Biochemist: Which surface of the target, a Knr4/Smi1-like domain-containing protein from Bacteroidota, does this antibody Fv cover?

The target: MKNIDKNAAPSSEEIEIFLKQVDFILPDGFISFFKETNGADISTDENYILLWALTDMMDMNKDYKVQDYAPEFFIFGSDGGNTALAIEKITGDIYEMPFIGMSNDAAIFKNNSFKEFIEDI

The starting design: VH: EVQLVQSGAEVKKPGASVKVSCKASGYTFTSYFIHWVRQAPGQGLEWIGGINPKNGVPFYRRKFQGRVTMTADTSTSTVYMELSSLRSEDTAVYYCARGSGDRKQYFDYWGQGTLVTVSS VL: DVQVTQSPSSLSASVGDRVTITCRSSQSLQIEGLHNFLSWYLHKPGKAPQLLIYETSKRASGVPDRFSGSGSGTDFTLTISSLQPEDFATYYCQQYLVNPLTFGQGTKVEIK

Modelled complex:
């Protein structure tokens, strides 16, 4: 059983600001999801995923200094605990990585498709 | 004036590697992505990948993942593309191009091209 | 992957003709309230490609007024209003919304 609690869609200005700040090529499915839903809570019997709003993503990447600790990644959500959800910039693939102890080497592969990742939660 | 100047033509045997350079001038090197696009004889344009020179992080078309390495040297304003395990199908003119716009993903300036010939 | 398909693959035309090339994307290149993420290039043998149009309809610096771009969503058009001798070339569209960046297969414009 999957429950998705969706935020309202972002404004076009919020999308434009986000796109100007992204320093890699976004994977297919990412923008099509977030243009409809500016973040979401996704819960199942076994899992919980928090997808951040576009503006919160930029703040989180800055605040956690992802460019310094894991520059090959961009974080876009969490499990509500110590696990961040990330895009590998090189491939567009979806990974998990720890907030504490963050590094490129600490990332764990999850899916080669953003759309499939969301579907498989 | 924005210029991208590439290294000269290369002739290689199958299985070898080639490294092509692209020296940028006339703009702030770290403010734009550098992409690589190739054209094989009789074929269209094919995007290979690119690199953000500010942080040195590349991004590759999956077809080339594992065979391509892109690096940037900010001290010389130069990007390098290395393609390994060359095959005859890799014979092409290789272009570097500056990624422009808000997302740095359309190509407003191009290098002159570097012919790489792979033959036995 | 987002595929972009050009039509026609080639055409013959005379100096002064109006030429239209279409580009169709396998998925929308539009984000509501923003530009469509499509560009057009001109390519001649032995030369580097040249950007003609970005953001669907904006002419790059130094590109003559006879070149125009239009379209939205999945359907895009490059128009040359009065073909000149220097315009005989191959034209490519390119989507830049998502990874991988993809080009159309090209449209060769030849002298009649």
């Amino acid at each position: 059983m999957k429950n998705i609690d969706k935020n309202a869609a972002p404004s076009s200005e919020e999308i434009e600001i986000f796109l100007k700040q992204v320093d890699f090529i976004l994977p297919d499915g990412f923008i099509s999801f977030f243009k409809e839903t500016n973040g979401a809570d996704i819960s199942t019997d076994e899992n919980y995923i928090l997808l951040w709003a576009l503006t919160d993503m930029m703040d989180m990447n800055k605040d956690y200094k992802v460019q310094d600790y894991a520059p090959e990644f961009f974080i876009f959500g969490s499990d509500g605990g110590n696990t961040a959800l990330a895009i590998e910039k090189i491939t567009g693939d979806i990974y998990e990585m720890p907030f504490i102890g963050m590094s490129n080497d600490a990332a764990i592969f999850k899916n080669n498709s953003f759309k499939e990742f969301i579907e498989d939660i | 004036e924005v210029q991208l100047v590439q290294s000269g033509a290369e002739v290689k045997k199958p299985g070898a590697s080639v490294k092509v350079s692209c020296k940028a001038s006339g703009y702030t090197f770290t403010s734009y992505f550098i992409h690589w696009v190739r054209q094989a004889p009789g074929q269209g344009l094919e995007w290979i990948g690119g690199i953000n020179p500010k942080n040195g992080v590349p991004f590759y078309r999956r077809k080339f993942q594992g065979r391509v390495t892109m690096t940037a040297d900010t001290s010389t304003s130069t990007v390098y593309m290395e393609l390994s395990s060359l095959r005859s199908e890799d014979t092409a003119v290789y272009y570097c191009a500056r990624g422009s716009g808000d997302r740095k993903q359309y190509f407003d300036y191009w290098g002159q091209g570097t012919l790489v010939t792979v033959s036995s | 992957d987002v595929q972009v398909t050009q039509s026609p693959s080639s055409l013959s035309a005379s100096v002064g003709d109006r030429v239209t090339i279409t580009c169709r994307s396998s998925q929308s290149l539009q984000i509501e309230g923003l530009h469509n993420f499509l560009s057009w290039y001109l390519h001649k043998p032995g030369k580097a490609p040249q950007l003609l149009i970005y953001e669907t309809s904006k002419r790059a610096s130094g590109v003559p007024d006879r070149f125009s771009g239009s379209g939205s969503g999945t359907d895009f058009t490059l128009t040359i209003s009065s073909l000149q001798p220097e315009d005989f070339a191959t034209y490519y569209c390119q989507q830049y919304l998502v990874n991988p960046l993809t080009f159309g297969q090209g449209t060769k414009v030849e002298i009649k």

Structural biologist: It covers the loop from Val22 to Asp28, the neighbouring helices, and another loop around Ile90. Heavy and light chain residues carry H: and L:, target residues have no prefix, and numbering is sequential along each chain. Every structure and binding effect we discuss is computed, not measured.

Biochemist: The first step pairs H:p.Val57Ile with L:p.Thr56Ala. H:Val57 in CDR-H2 rests against Glu72 and Lys89, while L:Thr56 in CDR-L2 makes no lasting contact. Does the pair help or hurt?

Structural biologist: It is predicted to help, and both mutations enter the working design. H:Ile57 keeps those neighbours and reaches Pro71, while L:Ala56 stays off the target. The extra carbon of isoleucine may improve packing, but neither mutation is tested alone.

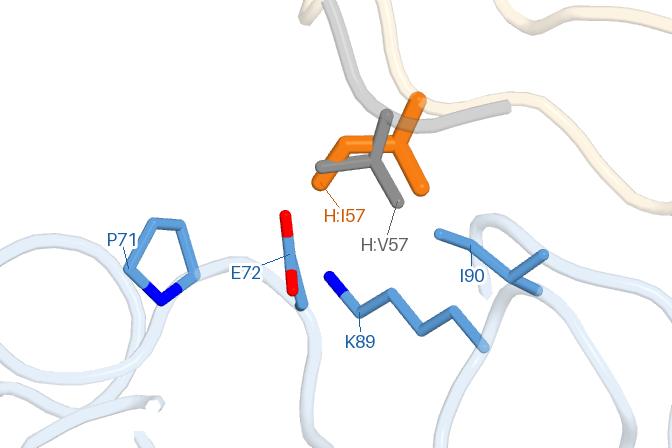
H:p.Val57Ile near Pro71, Glu72, Lys89 and Ile90, with the old side chain gray, the new one orange and target residues blue. In every panel, a dashed line is a polar contact in that particular model; the text follows the consensus of the predictions, so the two can differ.

Biochemist: L:Gln30 in CDR-L1 grazes Lys35. Does L:p.Gln30His make the binder stick better?

Structural biologist: Yes, predicted binding improves, and the mutation is kept. Histidine also just brushes Lys35, so the contacts don't explain the gain.

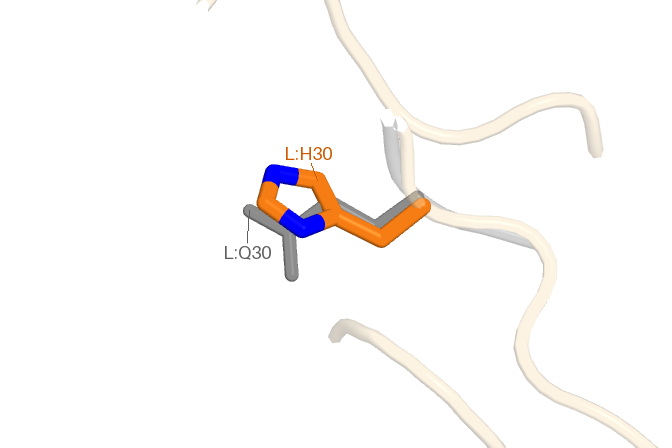
L:p.Gln30His, with no target residue close enough to be drawn.

Biochemist: H:Pro58 in CDR-H2 lies against Ile90. What follows from H:p.Pro58Ala?

Structural biologist: Decline, and a large one in the prediction, so proline stays. Alanine only skims Lys89 and Ile90. The proline ring probably supplies both a nonpolar surface for Ile90 and a constraint on the backbone.

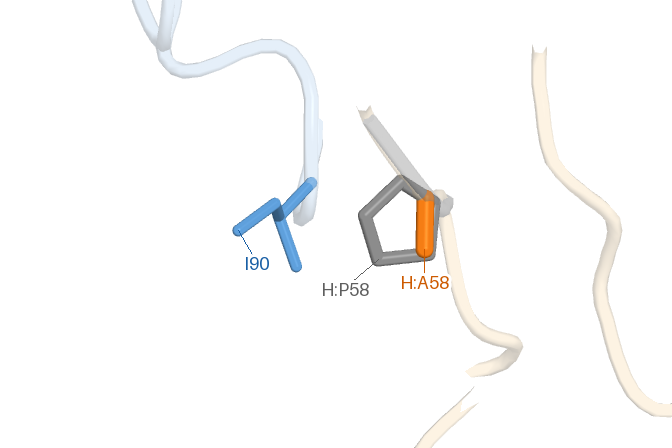
H:p.Pro58Ala beside Ile90.

Biochemist: H:Arg103 in CDR-H3 leans on Leu19 and Leu26. Does H:p.Arg103Ser help or hurt?

Structural biologist: It helps computed binding and joins the working design. Serine hardly reaches Leu19, and H:Ile57 loses Pro71, so the gain comes with less contact. Perhaps holding a bulky, charged side chain against leucines costs more than its packing returns.

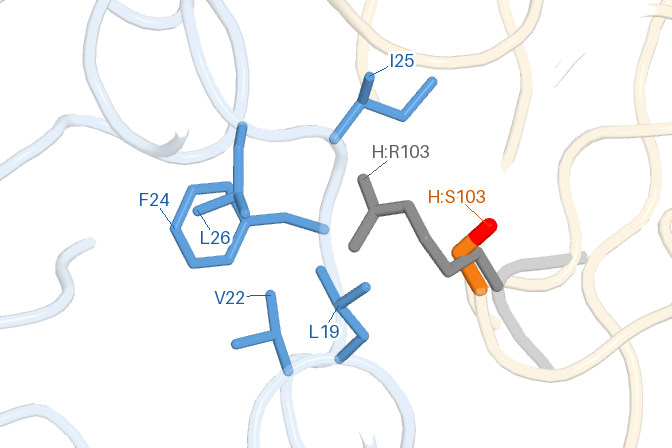
H:p.Arg103Ser with Leu19, Val22, Phe24, Ile25 and Leu26.

Biochemist: H:Phe33 in CDR-H1 covers Asp23 and Phe24, and H:Phe59 in CDR-H2 covers Ile25 and Ile90. Do H:p.Phe33Thr and H:p.Phe59Ile together improve binding?

Structural biologist: No, predicted binding is far worse, and both phenylalanines stay. The variant cannot be placed reliably on the target, so its contacts are unknown. Losing broad aromatic surfaces may hollow out the interface, though this step cannot divide the blame.

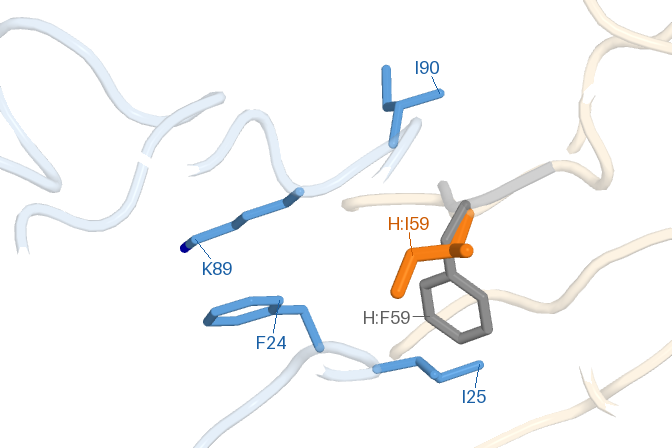
H:p.Phe59Ile with Phe24, Ile25, Lys89 and Ile90.

Biochemist: H:Asn55 in CDR-H2 hydrogen-bonds to Asp23. What is your verdict on H:p.Asn55Glu?

Structural biologist: Decline, as modelled, so asparagine remains. Glutamate puts a negative charge near Asp23 in place of a hydrogen-bond donor, probably turning attraction into repulsion. Elsewhere, L:Leu97 loses contact with Ile31.

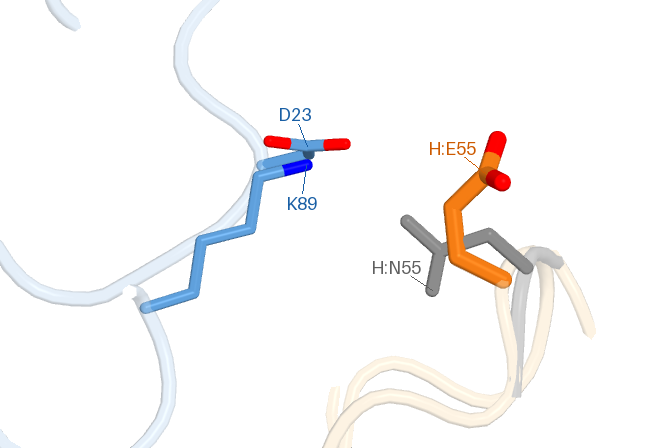
H:p.Asn55Glu near Asp23 and Lys89.

Biochemist: L:Val98 in CDR-L3 sits against Asp28. Does L:p.Val98Leu help or hurt?

Structural biologist: Neither, by prediction, and the working design keeps valine. Leucine merely grazes Ser32, and the hydrogen bonds from L:Gln27 to Asp28 and L:Asn99 to Leu26 disappear. Meanwhile H:Ile57 gains Pro71 and Glu72, and H:Phe59 gains Phe24. These changes may roughly cancel.

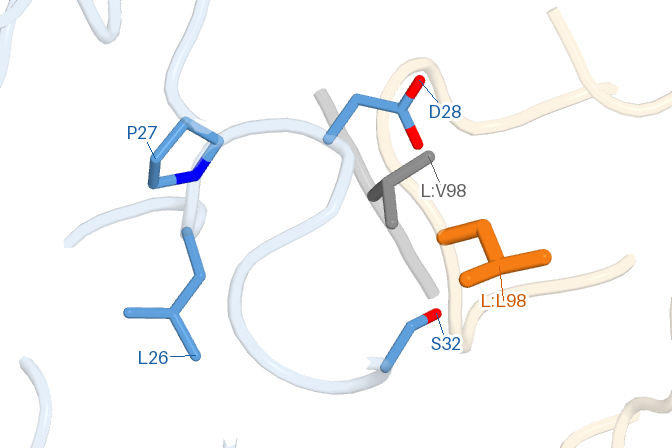
L:p.Val98Leu with Leu26, Pro27, Asp28 and Ser32.

Biochemist: Back to H:Phe33, over Asp23 and Phe24. Does H:p.Phe33Leu alone give a tighter hold?

Structural biologist: No, binding is expected to weaken, so it is dropped. Leucine retains Asp23 but loses Phe24, suggesting that the aromatic ring is needed to span both. H:Asn52 gains a hydrogen bond to Asp23 and H:Ile57 picks up Pro71 and Glu72, but L:Asn99 loses its backbone bond with Leu26 and L:Leu101 leaves Ile25.

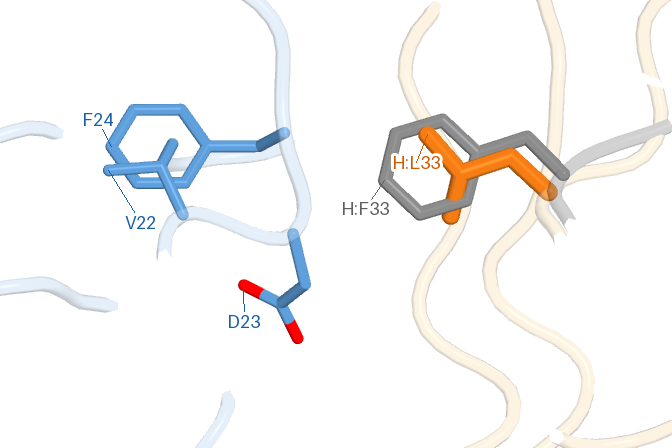
H:p.Phe33Leu beside Val22, Asp23 and Phe24.

Biochemist: L:Ile31 in CDR-L1 meets Ile15 on a target helix. How would you sum up L:p.Ile31Phe?

Structural biologist: A steep predicted decline, so isoleucine stays. Yet phenylalanine touches the target's Ile15, Ile31 and Lys35, and H:Ile57 gains Pro71 and Glu72. These added contacts don't account for the loss, though the ring may be too bulky to sit comfortably.

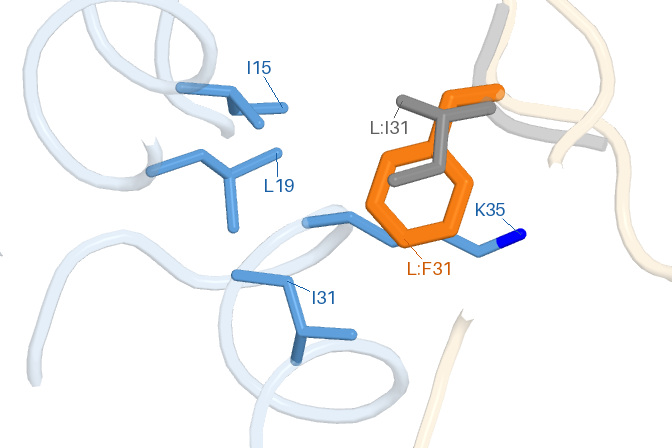
L:p.Ile31Phe among the target's Ile15, Leu19, Ile31 and Lys35.

Biochemist: L:Leu34, also in CDR-L1, nestles against Ser12, Ile15 and Glu16. Does L:p.Leu34Arg help or hurt?

Structural biologist: It hurts badly in the prediction and is set aside. No dependable bound arrangement emerges. Arginine might seem a partner for Glu16, but this spot on the helix probably prefers a compact nonpolar group.

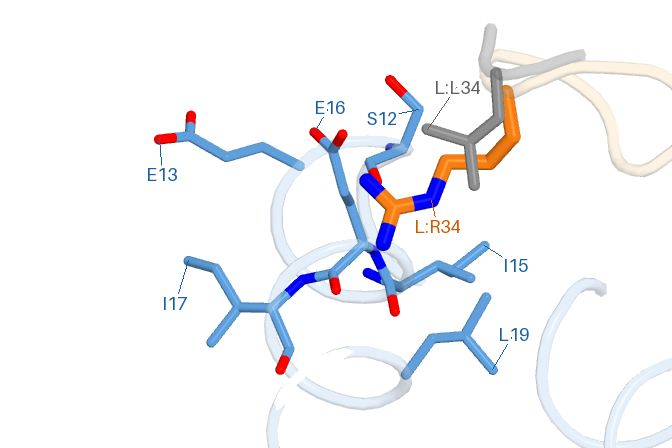
L:p.Leu34Arg laid onto the earlier design's pose, with Ser12, Glu13, Ile15, Glu16, Ile17 and Leu19.

Biochemist: With that leucine still against Ser12, Ile15 and Glu16, does the opposite charge, L:p.Leu34Glu, stick better?

Structural biologist: No, modelled binding is far worse, and leucine remains. Glutamate finds no stable partner. L:His30 gains a backbone hydrogen bond to Lys35, L:Glu32 meets Ser12, and H:Asp102 is no longer near the like-charged Glu16, but apparently none of that replaces the leucine's packing.

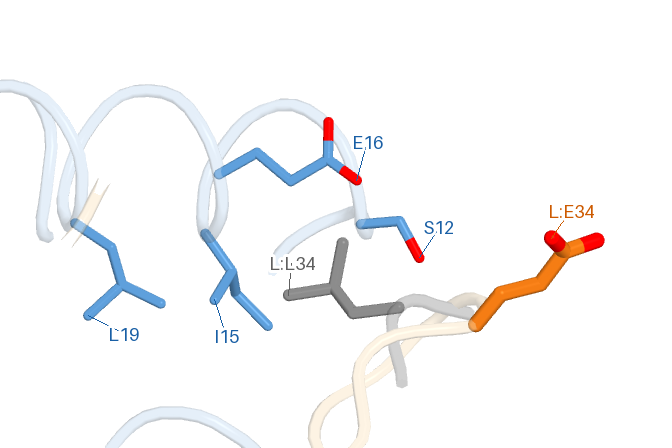
L:p.Leu34Glu with Ser12, Ile15, Glu16 and Leu19.

Biochemist: L:Phe37 in CDR-L1 rests on Leu19. A verdict on L:p.Phe37Trp?

Structural biologist: Decline, computationally, so the working design is unchanged. Tryptophan still rests on Leu19, leaving no clear explanation in the contacts. Its larger ring may simply fit less well.

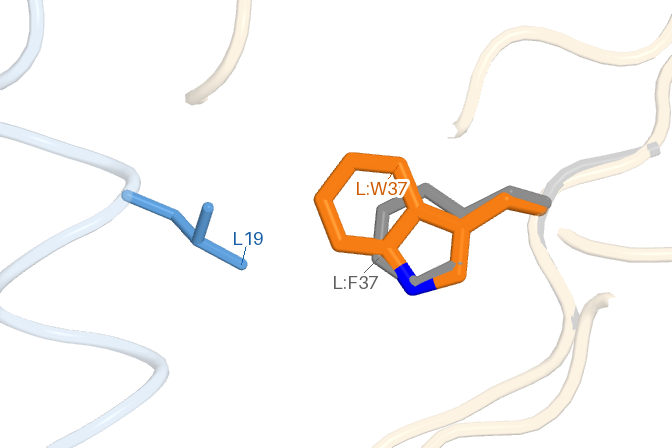
L:p.Phe37Trp beside Leu19.

Biochemist: L:p.Leu34Trp swaps the leucine on Ser12, Ile15 and Glu16 for a large, uncharged side chain. Does it help or hurt?

Structural biologist: It is predicted to hurt greatly and is not kept. The binder's position is again uncertain. Since both charges and a big aromatic all fare poorly, size probably matters here as well as nonpolar character.

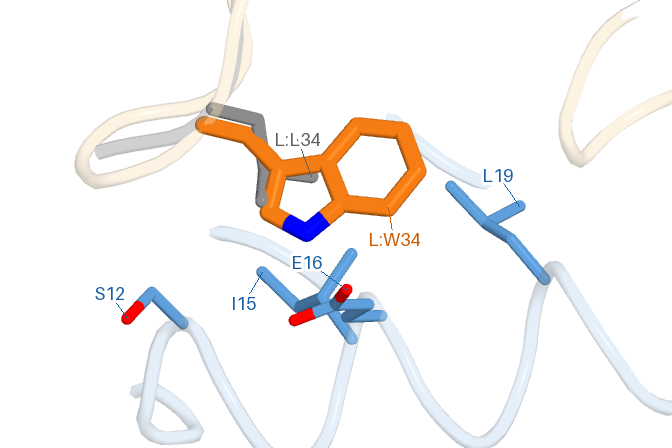
L:p.Leu34Trp with Ser12, Ile15, Glu16 and Leu19.

Biochemist: L:Gln27 in CDR-L1 hydrogen-bonds to Asp28. Does L:p.Gln27Trp strengthen binding?

Structural biologist: No, predicted binding worsens, so glutamine stays. Tryptophan makes no persistent contact with the target, and the likely cost is a hydrogen bond lost with nothing in return.

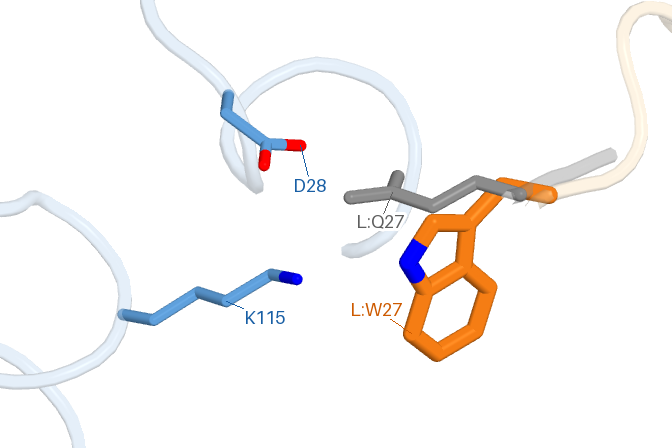
L:p.Gln27Trp with Asp28 and Lys115.

Biochemist: Which design ranks best overall?

Structural biologist: The one carrying H:p.Val57Ile, H:p.Arg103Ser, L:p.Gln30His and L:p.Thr56Ala. It is predicted to bind far better than the start, with a confidently modelled interface.

Its sequence: VH: EVQLVQSGAEVKKPGASVKVSCKASGYTFTSYFIHWVRQAPGQGLEWIGGINPKNGIPFYRRKFQGRVTMTADTSTSTVYMELSSLRSEDTAVYYCARGSGDSKQYFDYWGQGTLVTVSS VL: DVQVTQSPSSLSASVGDRVTITCRSSQSLHIEGLHNFLSWYLHKPGKAPQLLIYEASKRASGVPDRFSGSGSGTDFTLTISSLQPEDFATYYCQQYLVNPLTFGQGTKVEIK

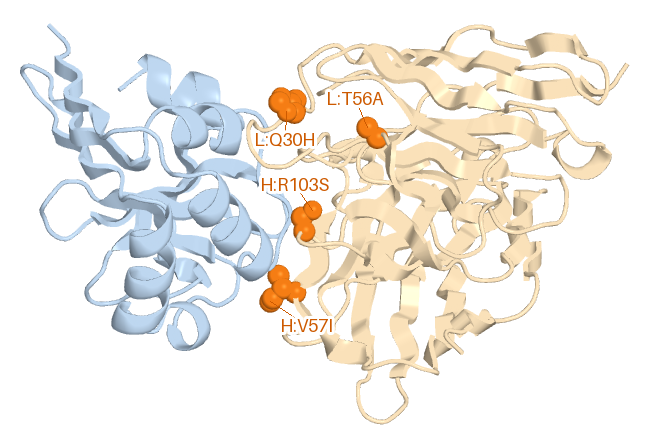
The whole final complex, with the target pale blue, the binder pale orange and side chains that differ from the start as orange spheres.

Biochemist: So what does this target want from a binder?

Structural biologist: The predictions favor nonpolar cover over its loops, with an aromatic ring at H:33 for Phe24 and proline at H:58 for Ile90. H:Phe59 bridges Ile25 and Ile90, though it is never changed alone. H:Trp47, H:Gln105, L:Asn99 and L:Leu101 also surround Ile25, H:Tyr60 bonds to the Ile90 backbone, and H:Arg62 forms a salt bridge with Asp93, but no step tests those residues.

Along the helix bearing Ile15 and Leu19, they favor closely sized hydrophobic side chains: isoleucine at L:31, leucine at L:34 and phenylalanine at L:37. Asp23 and Asp28 are suited by neutral hydrogen-bond donors at H:55 and L:27. Small serine beats arginine at H:103, and histidine beats glutamine at L:30 for no evident structural reason.

They argue against an acid beside Asp23, a charge at L:34, trimming H:Phe33 or H:Pro58, and bulkier aromatics at L:27, L:31, L:34 or L:37, even where the larger side chain touches more of the target.